A binder for this bacterial HEPN domain-containing protein faces a mixed surface. Aromatic and aliphatic side chains lie among lysines, an arginine and glutamates, spread over helices and loops. The problem is to cover the greasy parts while leaving the charged groups with water or a suitable partner. All the structures and binding effects that follow come from computation, and none from measurement.

Target sequence: MRTPEQVKWDFVQQWRDKARKDLAAGAVLLKEEFEDYDNVGFHAQQAAEKFIKAFLVRHQIEFPKSHDIALLRQLVARVDSRLAEKLAIADALTPYGVEFRYPGDLPAVSQGDGEKALRLAQQTRDLIMESLKSYLDAGRPGGGEPGKK

Starting sequence of the 63-residue minibinder: SFEEIKEKFLEWMEEGRDVEEVLELFKELEGYEDELSEEEKKVLKELRFLFKQYIDLEEEEQQ

Computed backbone of the complex, before any changes:
Amino acid sequence: MRTPEQVKWDFVQQWRDKARKDLAAGAVLLKEEFEDYDNVGFHAQQAAEKFIKAFLVRHQIEFPKSHDIALLRQLVARVDSRLAEKLAIADALTPYGVEFRYPGDLPAVSQGDGEKALRLAQQTRDLIMESLKSYLDAGRPGGGEPGKK
Amino acid sequence: SFEEIKEKFLEWMEEGRDVEEVLELFKELEGYEDELSEEEKKVLKELRFLFKQYIDLEEEEQQ
Repeated sequence: MRTPEQVKWDFVQQWRDKARKDLAAGAVLLKEEFEDYDNVGFHAQQAAEKFIKAFLVRHQIEFPKSHDIALLRQLVARVDSRLAEKLAIADALTPYGVEFRYPGDLPAVSQGDGEKALRLAQQTRDLIMESLKSYLDAGRPGGGEPGKK
Repeated sequence: SFEEIKEKFLEWMEEGRDVEEVLELFKELEGYEDELSEEEKKVLKELRFLFKQYIDLEEEEQQ
């Protein structure tokens, strides 16, 4: 039986791991000759969103179900305004994740656009992972039975 | 008691049961909220947060 603190630590890692999978998917699509660059952008947006959510969970900040990077970044500012300012680079990713899931709604996304989107997601990863480093490196909170509360 | 309901919630999170069961657990705790200590209220807030994260992550897993 996990304690609440252990469950939170596990969820932070799950958001991080899902974000890493989106980065990997975007990188694969960028290398393929299918020219599927709108989906590179989609995965870049998803990765950035999920890295930010990992940070918010670590600090127990509630967030809505939203693809709006600026909205999520404002929640980060409640805890770390300097990090939130640095994350502004990711605001440009929001269009890729909002309503562009519908066929025919997407503007043409160039290879250069996809490359930039993935770079912004990677920069977001680096900022978030640096912020989470000490929390994650400390290891899973104590492994005893759930508290008496 | 609060500890029994907390344990049921944590067991639910590991087993992935019906969301309706968890909602009923939180409704039961709300009925006792005035009787909870400040520390128990703090834990209740944490459990609600974790429940939302469980749901969000399960939805991502099914994508």

The binder's first helix lies against the target's N-terminal end, while its third runs from the target's Pro4 past Phe11 and Trp15 to Lys18. Each round makes mutations in the binder and is compared with the parent, the best design so far.

Is Glu46 to Asn, together with Gln53 to Arg, bad news for binding? Yes, the prediction is plainly worse. Both sit in the third helix. Asn46 trades contact with the target's Pro4, and an awkward closeness to its Glu5, for a hydrogen bond to its Gln60. Arg53 still touches the target's Phe11, Val57 and Phe63 and forms a salt bridge with Glu62, but loses the hydrogen bond to Trp15. The binder's Lys52 also gives up a hydrogen bond to the Phe63 backbone for a bridge to Glu62. A charge among nonpolar groups may be costly, though neither mutation is tested alone.

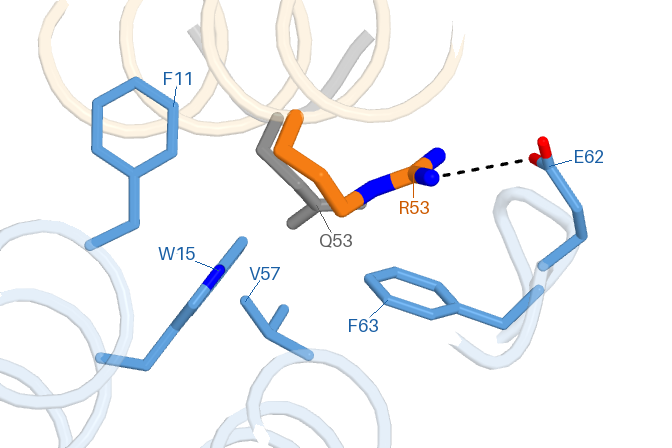
Gln53 to Arg with the target's Phe11, Trp15, Val57, Glu62 and Phe63; close-ups show the old side chain gray, the new one orange and target residues blue. Dashes in these pictures mark polar contacts in a single prediction; a bond that most other predictions lack is treated as absent in the text.

Do Glu39 to Gln and Gln53 to Trp tend to improve or spoil binding? They are predicted to spoil it badly, and the binder can no longer be placed reliably. Glu39 has no lasting target contact in the parent, whereas Gln53 is nestled among the target's Phe11, Val57 and Phe63. The bulky indole is therefore the likelier cause.

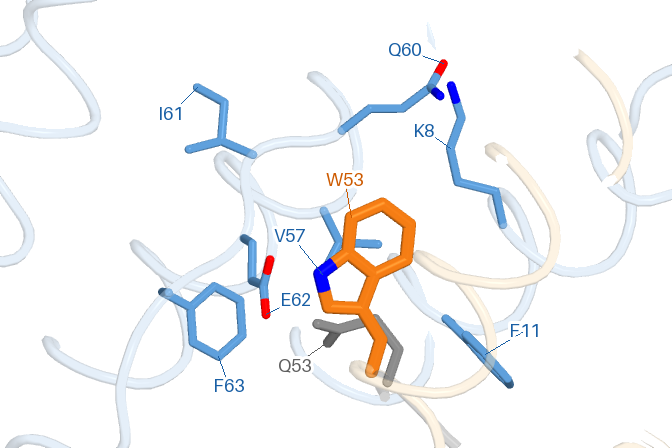
Gln53 to Trp, with target residues including Phe11, Val57 and Phe63.

Does Glu3 to Gln with Glu60 to Lys help, or is it a liability? The pair is a large computed liability. Position 3 stays clear of the target either way. The parent's Glu60, near the end of the third helix, rests against the target's Trp15 and Lys18 and forms a salt bridge with its Lys50. Lys60 keeps none of this, probably because the lysines repel one another. A new backbone hydrogen bond from the binder's Met13 to the target's Arg2 does not compensate.

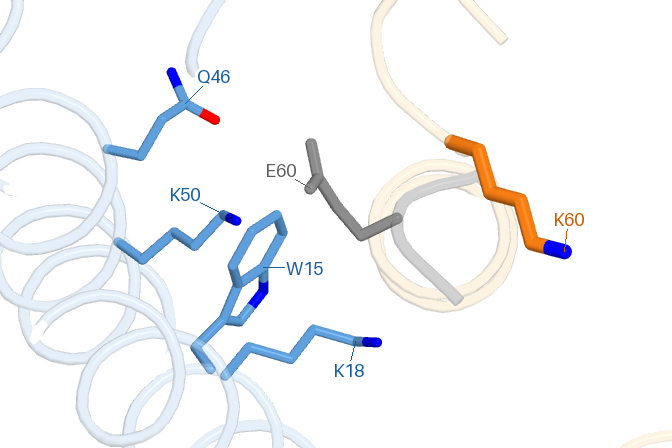
Glu60 to Lys, with the target's Trp15, Lys18, Gln46 and Lys50.

Are Asp56 to Ala and Leu57 to His bad news? Yes, predicted binding is far worse, with no dependable bound arrangement. In the parent, Asp56 touches the target's Trp15, and Leu57 fits among its Phe11, Gln14, Trp15 and Lys18. A flat, polar imidazole may be a poor substitute for leucine there, although both mutations alter the interface.

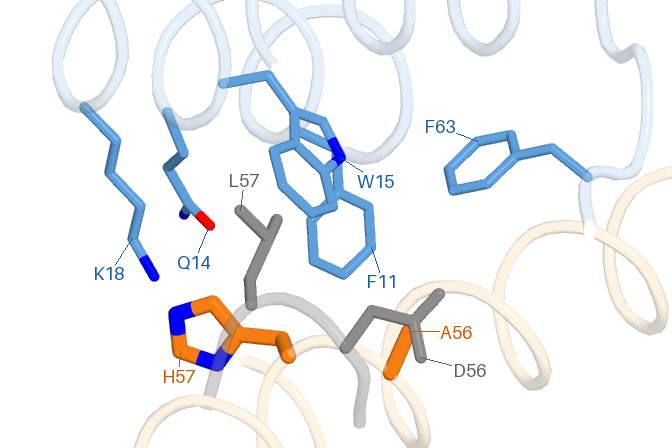
Leu57 to His and Asp56 to Ala, with the target's Phe11, Gln14, Trp15, Lys18 and Phe63.

Would Met13 to Leu improve or spoil binding? It seems to do neither in the prediction. This first-helix residue touches the target's Val7 before and after, so one medium-sized nonpolar side chain apparently stands in for another. The binder's Glu46 picks up contact with the target's Gln60, without clear benefit. The parent keeps Met13.

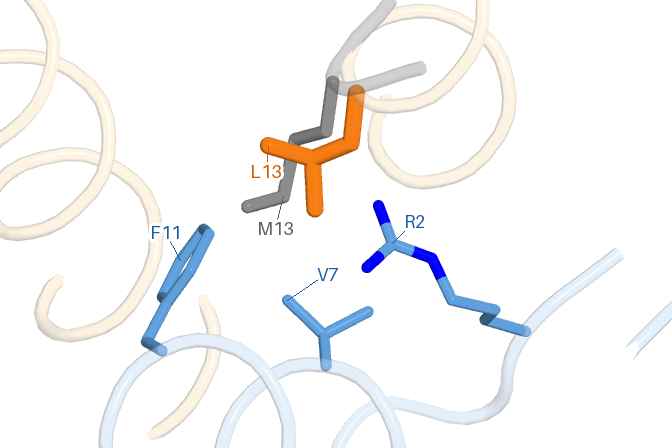
Met13 to Leu, with the target's Arg2, Val7 and Phe11.

Is Glu46 to Val with Leu57 to Lys a gain or a liability? It is predicted to be a serious liability, leaving the binder's position uncertain. Val46 removes an acid from near the target's Glu5, which in principle relieves repulsion. Lys57, however, brings a positive charge to a site bordered by the target's aromatic rings and Lys18. That is a plausible cause, but there are no trustworthy new contacts to confirm it.

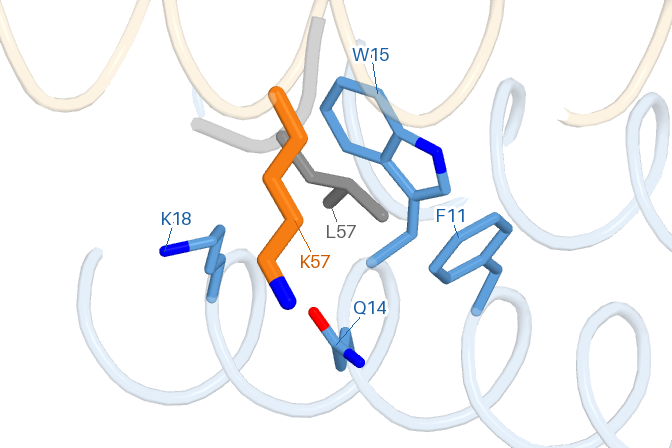
Leu57 to Lys, laid onto the parent's pose, with the target's Phe11, Gln14, Trp15 and Lys18.

Is Glu60 to Asp bad news for the binder? No, it is very good news for predicted binding. Asp60 keeps the contacts with the target's Trp15 and Lys18 and the salt bridge to its Lys50, and now bridges to Lys18 too. Being one methylene shorter seems to place the carboxylate where it can serve both lysines. Farther away, the binder's Leu10 gains contact with the target's Arg2 and Thr3, and its Glu11 with Arg2. This design becomes the parent.

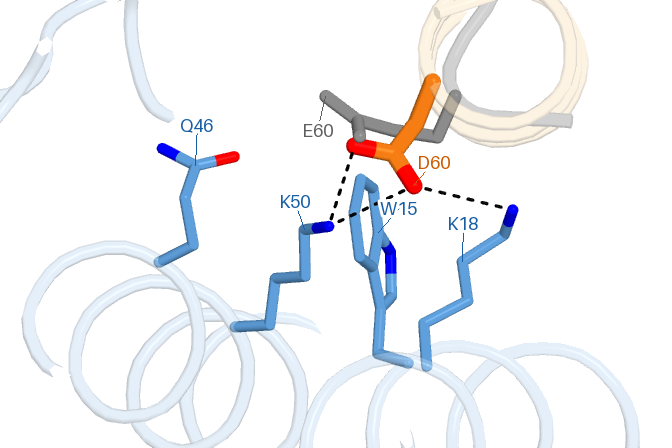
Glu60 to Asp, with the target's Trp15, Lys18, Gln46 and Lys50.

Do Glu14 to Asp and Gln53 to Tyr tend to improve or spoil binding? The modelled outcome is far worse, and no convincing complex emerges. In this parent, the first helix's Glu14 forms salt bridges with the target's Arg2 and Arg140 while lying near its Asp10. A shorter acid might reach differently. Tyr53, meanwhile, echoes Trp53, again suggesting too little room for a large ring beside the target's Phe11 and Phe63.

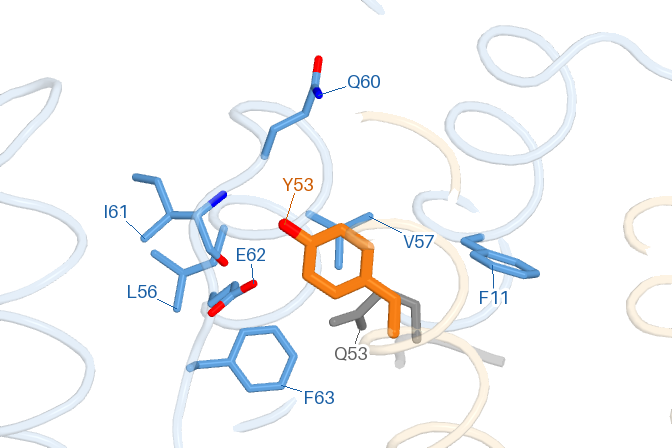
Gln53 to Tyr, with target residues including Phe11, Val57 and Phe63.

Does Tyr54 to Phe strengthen binding or weaken it? Neither; the computed effect is neutral. Both rings lie against the target's Phe11 from the third helix, so the hydroxyl appears to contribute little. Tyr54 stays.

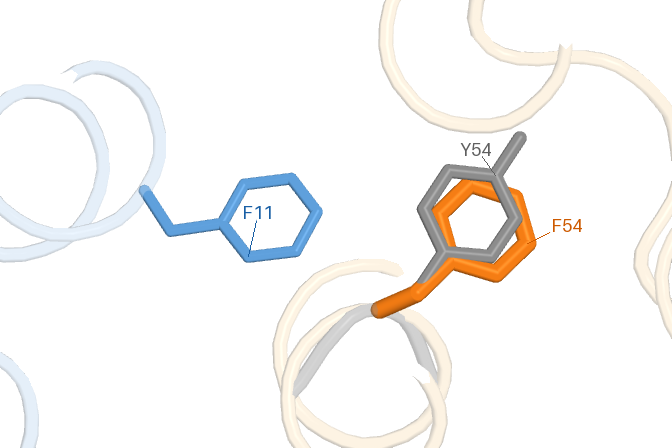
Tyr54 to Phe, with the target's Phe11.

Is Glu61 to Asp bad news? It is predicted to be neither good nor bad. Either acid forms a salt bridge with the target's Lys18, and the neighbouring binder residue Asp60 loses contact with the target's Trp15 at no evident cost. Length seems to matter less here than at position 60. The parent retains Glu61.

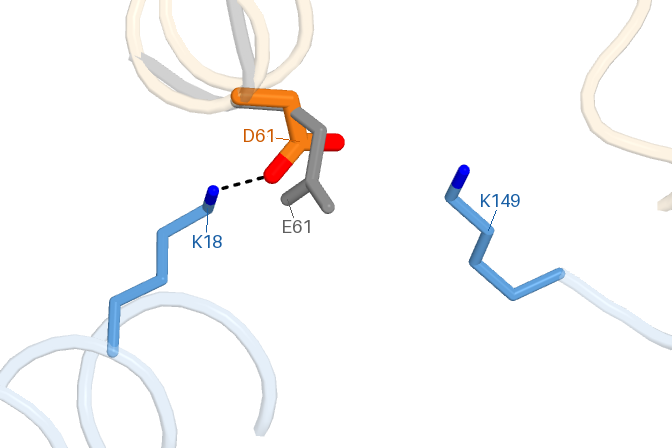
Glu61 to Asp, with the target's Lys18 and Lys149.

Will Leu50 to Tyr and Leu57 to Trp improve or spoil binding? They are expected to spoil it severely, and the binder finds no reliable placement. The parent's Leu50 sits among the target's Pro4, Val7, Lys8 and Phe11, with Leu57 flanking Phe11 two helical turns along. Large, rigid rings may overfill these spaces, and either mutation could be responsible.

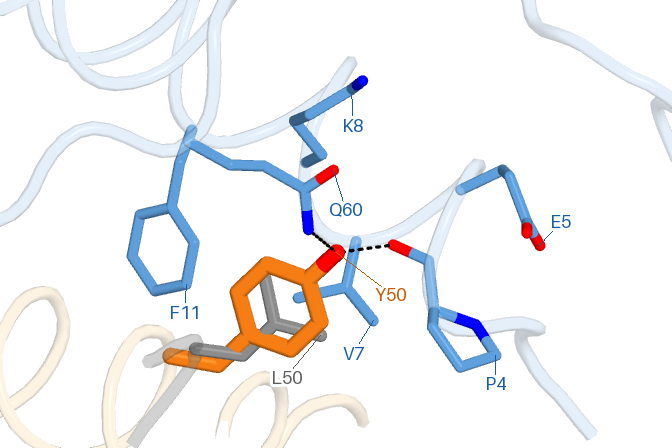
Leu50 to Tyr, with target residues including Pro4, Val7, Lys8 and Phe11.

Are Met13 to Tyr and Leu57 to Phe an asset or a liability? They are a large predicted liability, again without a credible bound structure. Met13 and Leu57 both touch the target's Phe11 in this parent. Phe57 is fully nonpolar, so if it is the cause, this site cares about shape as well as greasiness. Crowding by Tyr13 is also possible.

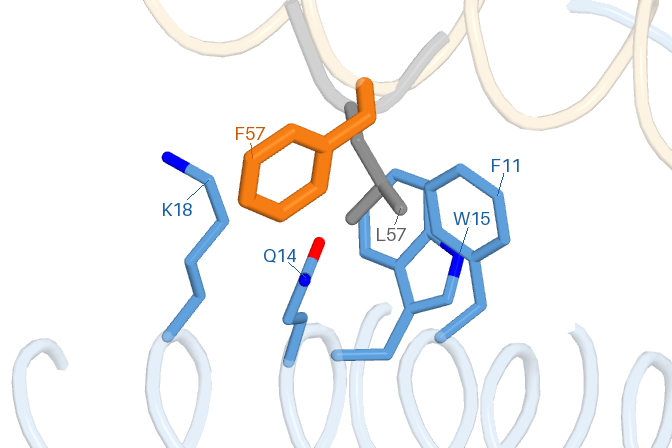
Leu57 to Phe, with the target's Phe11, Gln14, Trp15 and Lys18.

Is Phe49 to Trp with Gln53 to Leu bad news? Yes, computed binding is far worse. The parent's Phe49 lies against the target's Val57 and the loop residues Gln60, Ile61 and Glu62. Trp49 loses Ile61 and reaches Lys8 instead. Leu53 keeps the target's Phe11, Val57 and Phe63 but cannot hydrogen bond to Trp15, which the binder's Asp60 also stops touching. These modest shifts do not readily explain so large a drop.

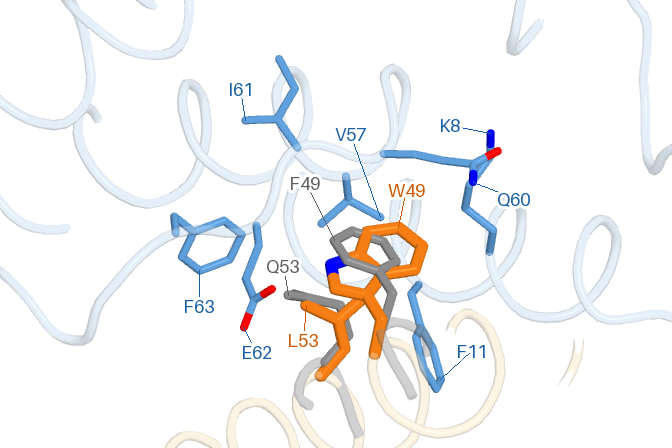
Phe49 to Trp and Gln53 to Leu, with target residues including Lys8, Phe11, Val57, Ile61 and Phe63.

Do Glu7 to Tyr and Leu10 to Ile tend to improve or spoil binding? The prediction is much poorer. Tyr7 touches the target's Met1, just as Glu7 does. Ile10 keeps the target's Arg2 and Pro4 but loses Thr3 and Val7, perhaps because branching near the backbone changes its reach. The first helix seems to resettle: its Glu11 leaves the target's Arg2, and its Glu14 moves away from Arg140 and Asp10 and hydrogen bonds to the Arg2 backbone.

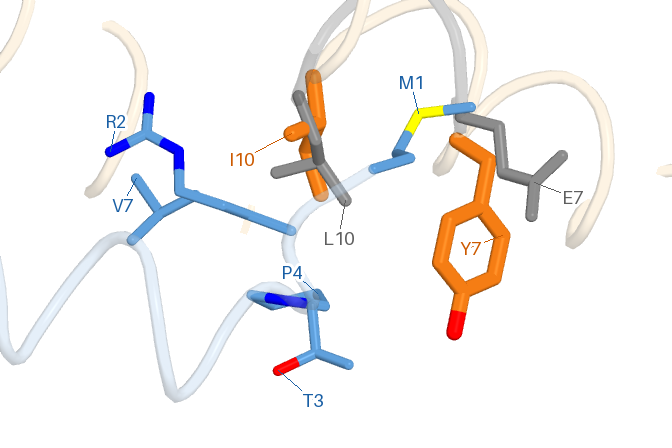
Leu10 to Ile and Glu7 to Tyr, with the target's Met1, Arg2, Thr3, Pro4 and Val7.

Does Glu14 to Ala with Gln53 to Val improve binding, or is it a liability? It plainly improves predicted binding. Ala14 still touches the target's Arg2, giving up the salt bridges to Arg2 and Arg140 but also the likely repulsion from Asp10. The binder's Glu11 takes over the bridge to Arg2. Val53 keeps the target's Phe11 and Val57 while losing Phe63 and the hydrogen bond to Trp15, and the binder's Lys52 gains a bridge to the target's Glu62. A compact side chain may suit position 53, but the credit cannot be divided. Both mutations pass into the new parent.

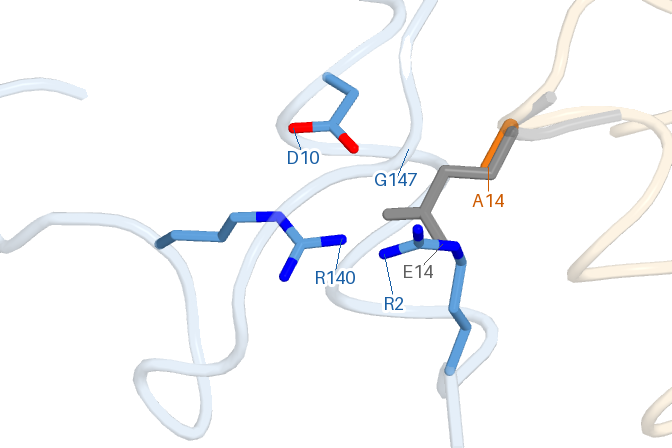
Glu14 to Ala, with the target's Arg2, Asp10, Arg140 and Gly147.

Are Glu15 to Asp and Asp56 to Gly bad news? No, predicted binding is about the same, so the parent stands. Glu15 has no persistent target contact, and Asp15 only grazes the target's Arg2. Gly56 keeps just a trace of the contact that Asp56 makes with the target's Trp15. That side chain thus looks dispensable, which points toward His57 as the trouble in the earlier round with Ala56.

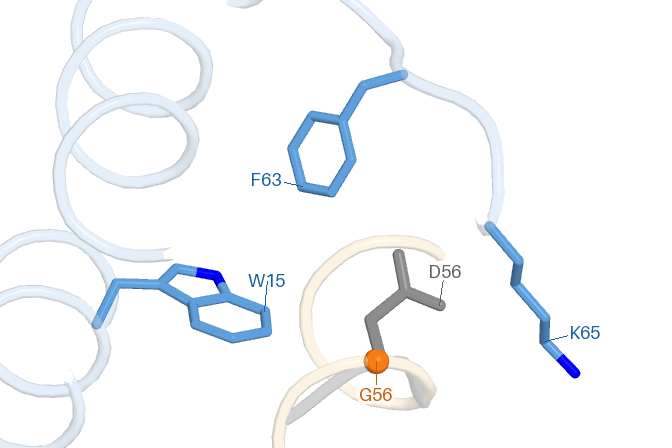
Asp56 to Gly, with the target's Trp15, Phe63 and Lys65.

The best design overall carries Glu14 to Ala, Gln53 to Val and Glu60 to Asp. It is predicted to bind far better than the starting design, with a confidently modelled interface.

Its sequence: SFEEIKEKFLEWMAEGRDVEEVLELFKELEGYEDELSEEEKKVLKELRFLFKVYIDLEEDEQQ

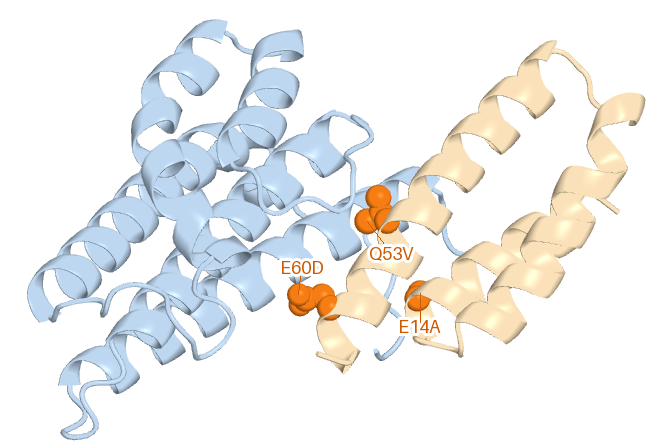
The final complex, with the target pale blue, the binder pale orange and side chains that differ from the start as orange spheres.

The predictions favor a closely fitted nonpolar core around the target's Phe11, made by the binder's Leu50, Val53 and Leu57, with Met or Leu at 13 and Tyr or Phe at 54. The binder's Phe49 covers the target's Val57 and nearby loop, and its Leu10 lies along the target's N-terminal stretch, beside a small Ala14.

Around this core, they favor complementary charges. The clearest preference is Asp at binder position 60, pairing with the target's Lys18 and Lys50, while either acid serves at 61. The binder's Glu11, Lys52 and Glu59 pair with the target's Arg2, Glu62 and Lys65, respectively, though none is tested by mutation.

The predictions argue against a positive charge at binder position 60, large rings or arginine at 53, and larger rings at 13, 49 or 50. They also discourage replacing Leu10 with Ile, or Leu57 with an aromatic or basic residue. All these warnings come from paired mutations, so the blame on any single position remains an inference.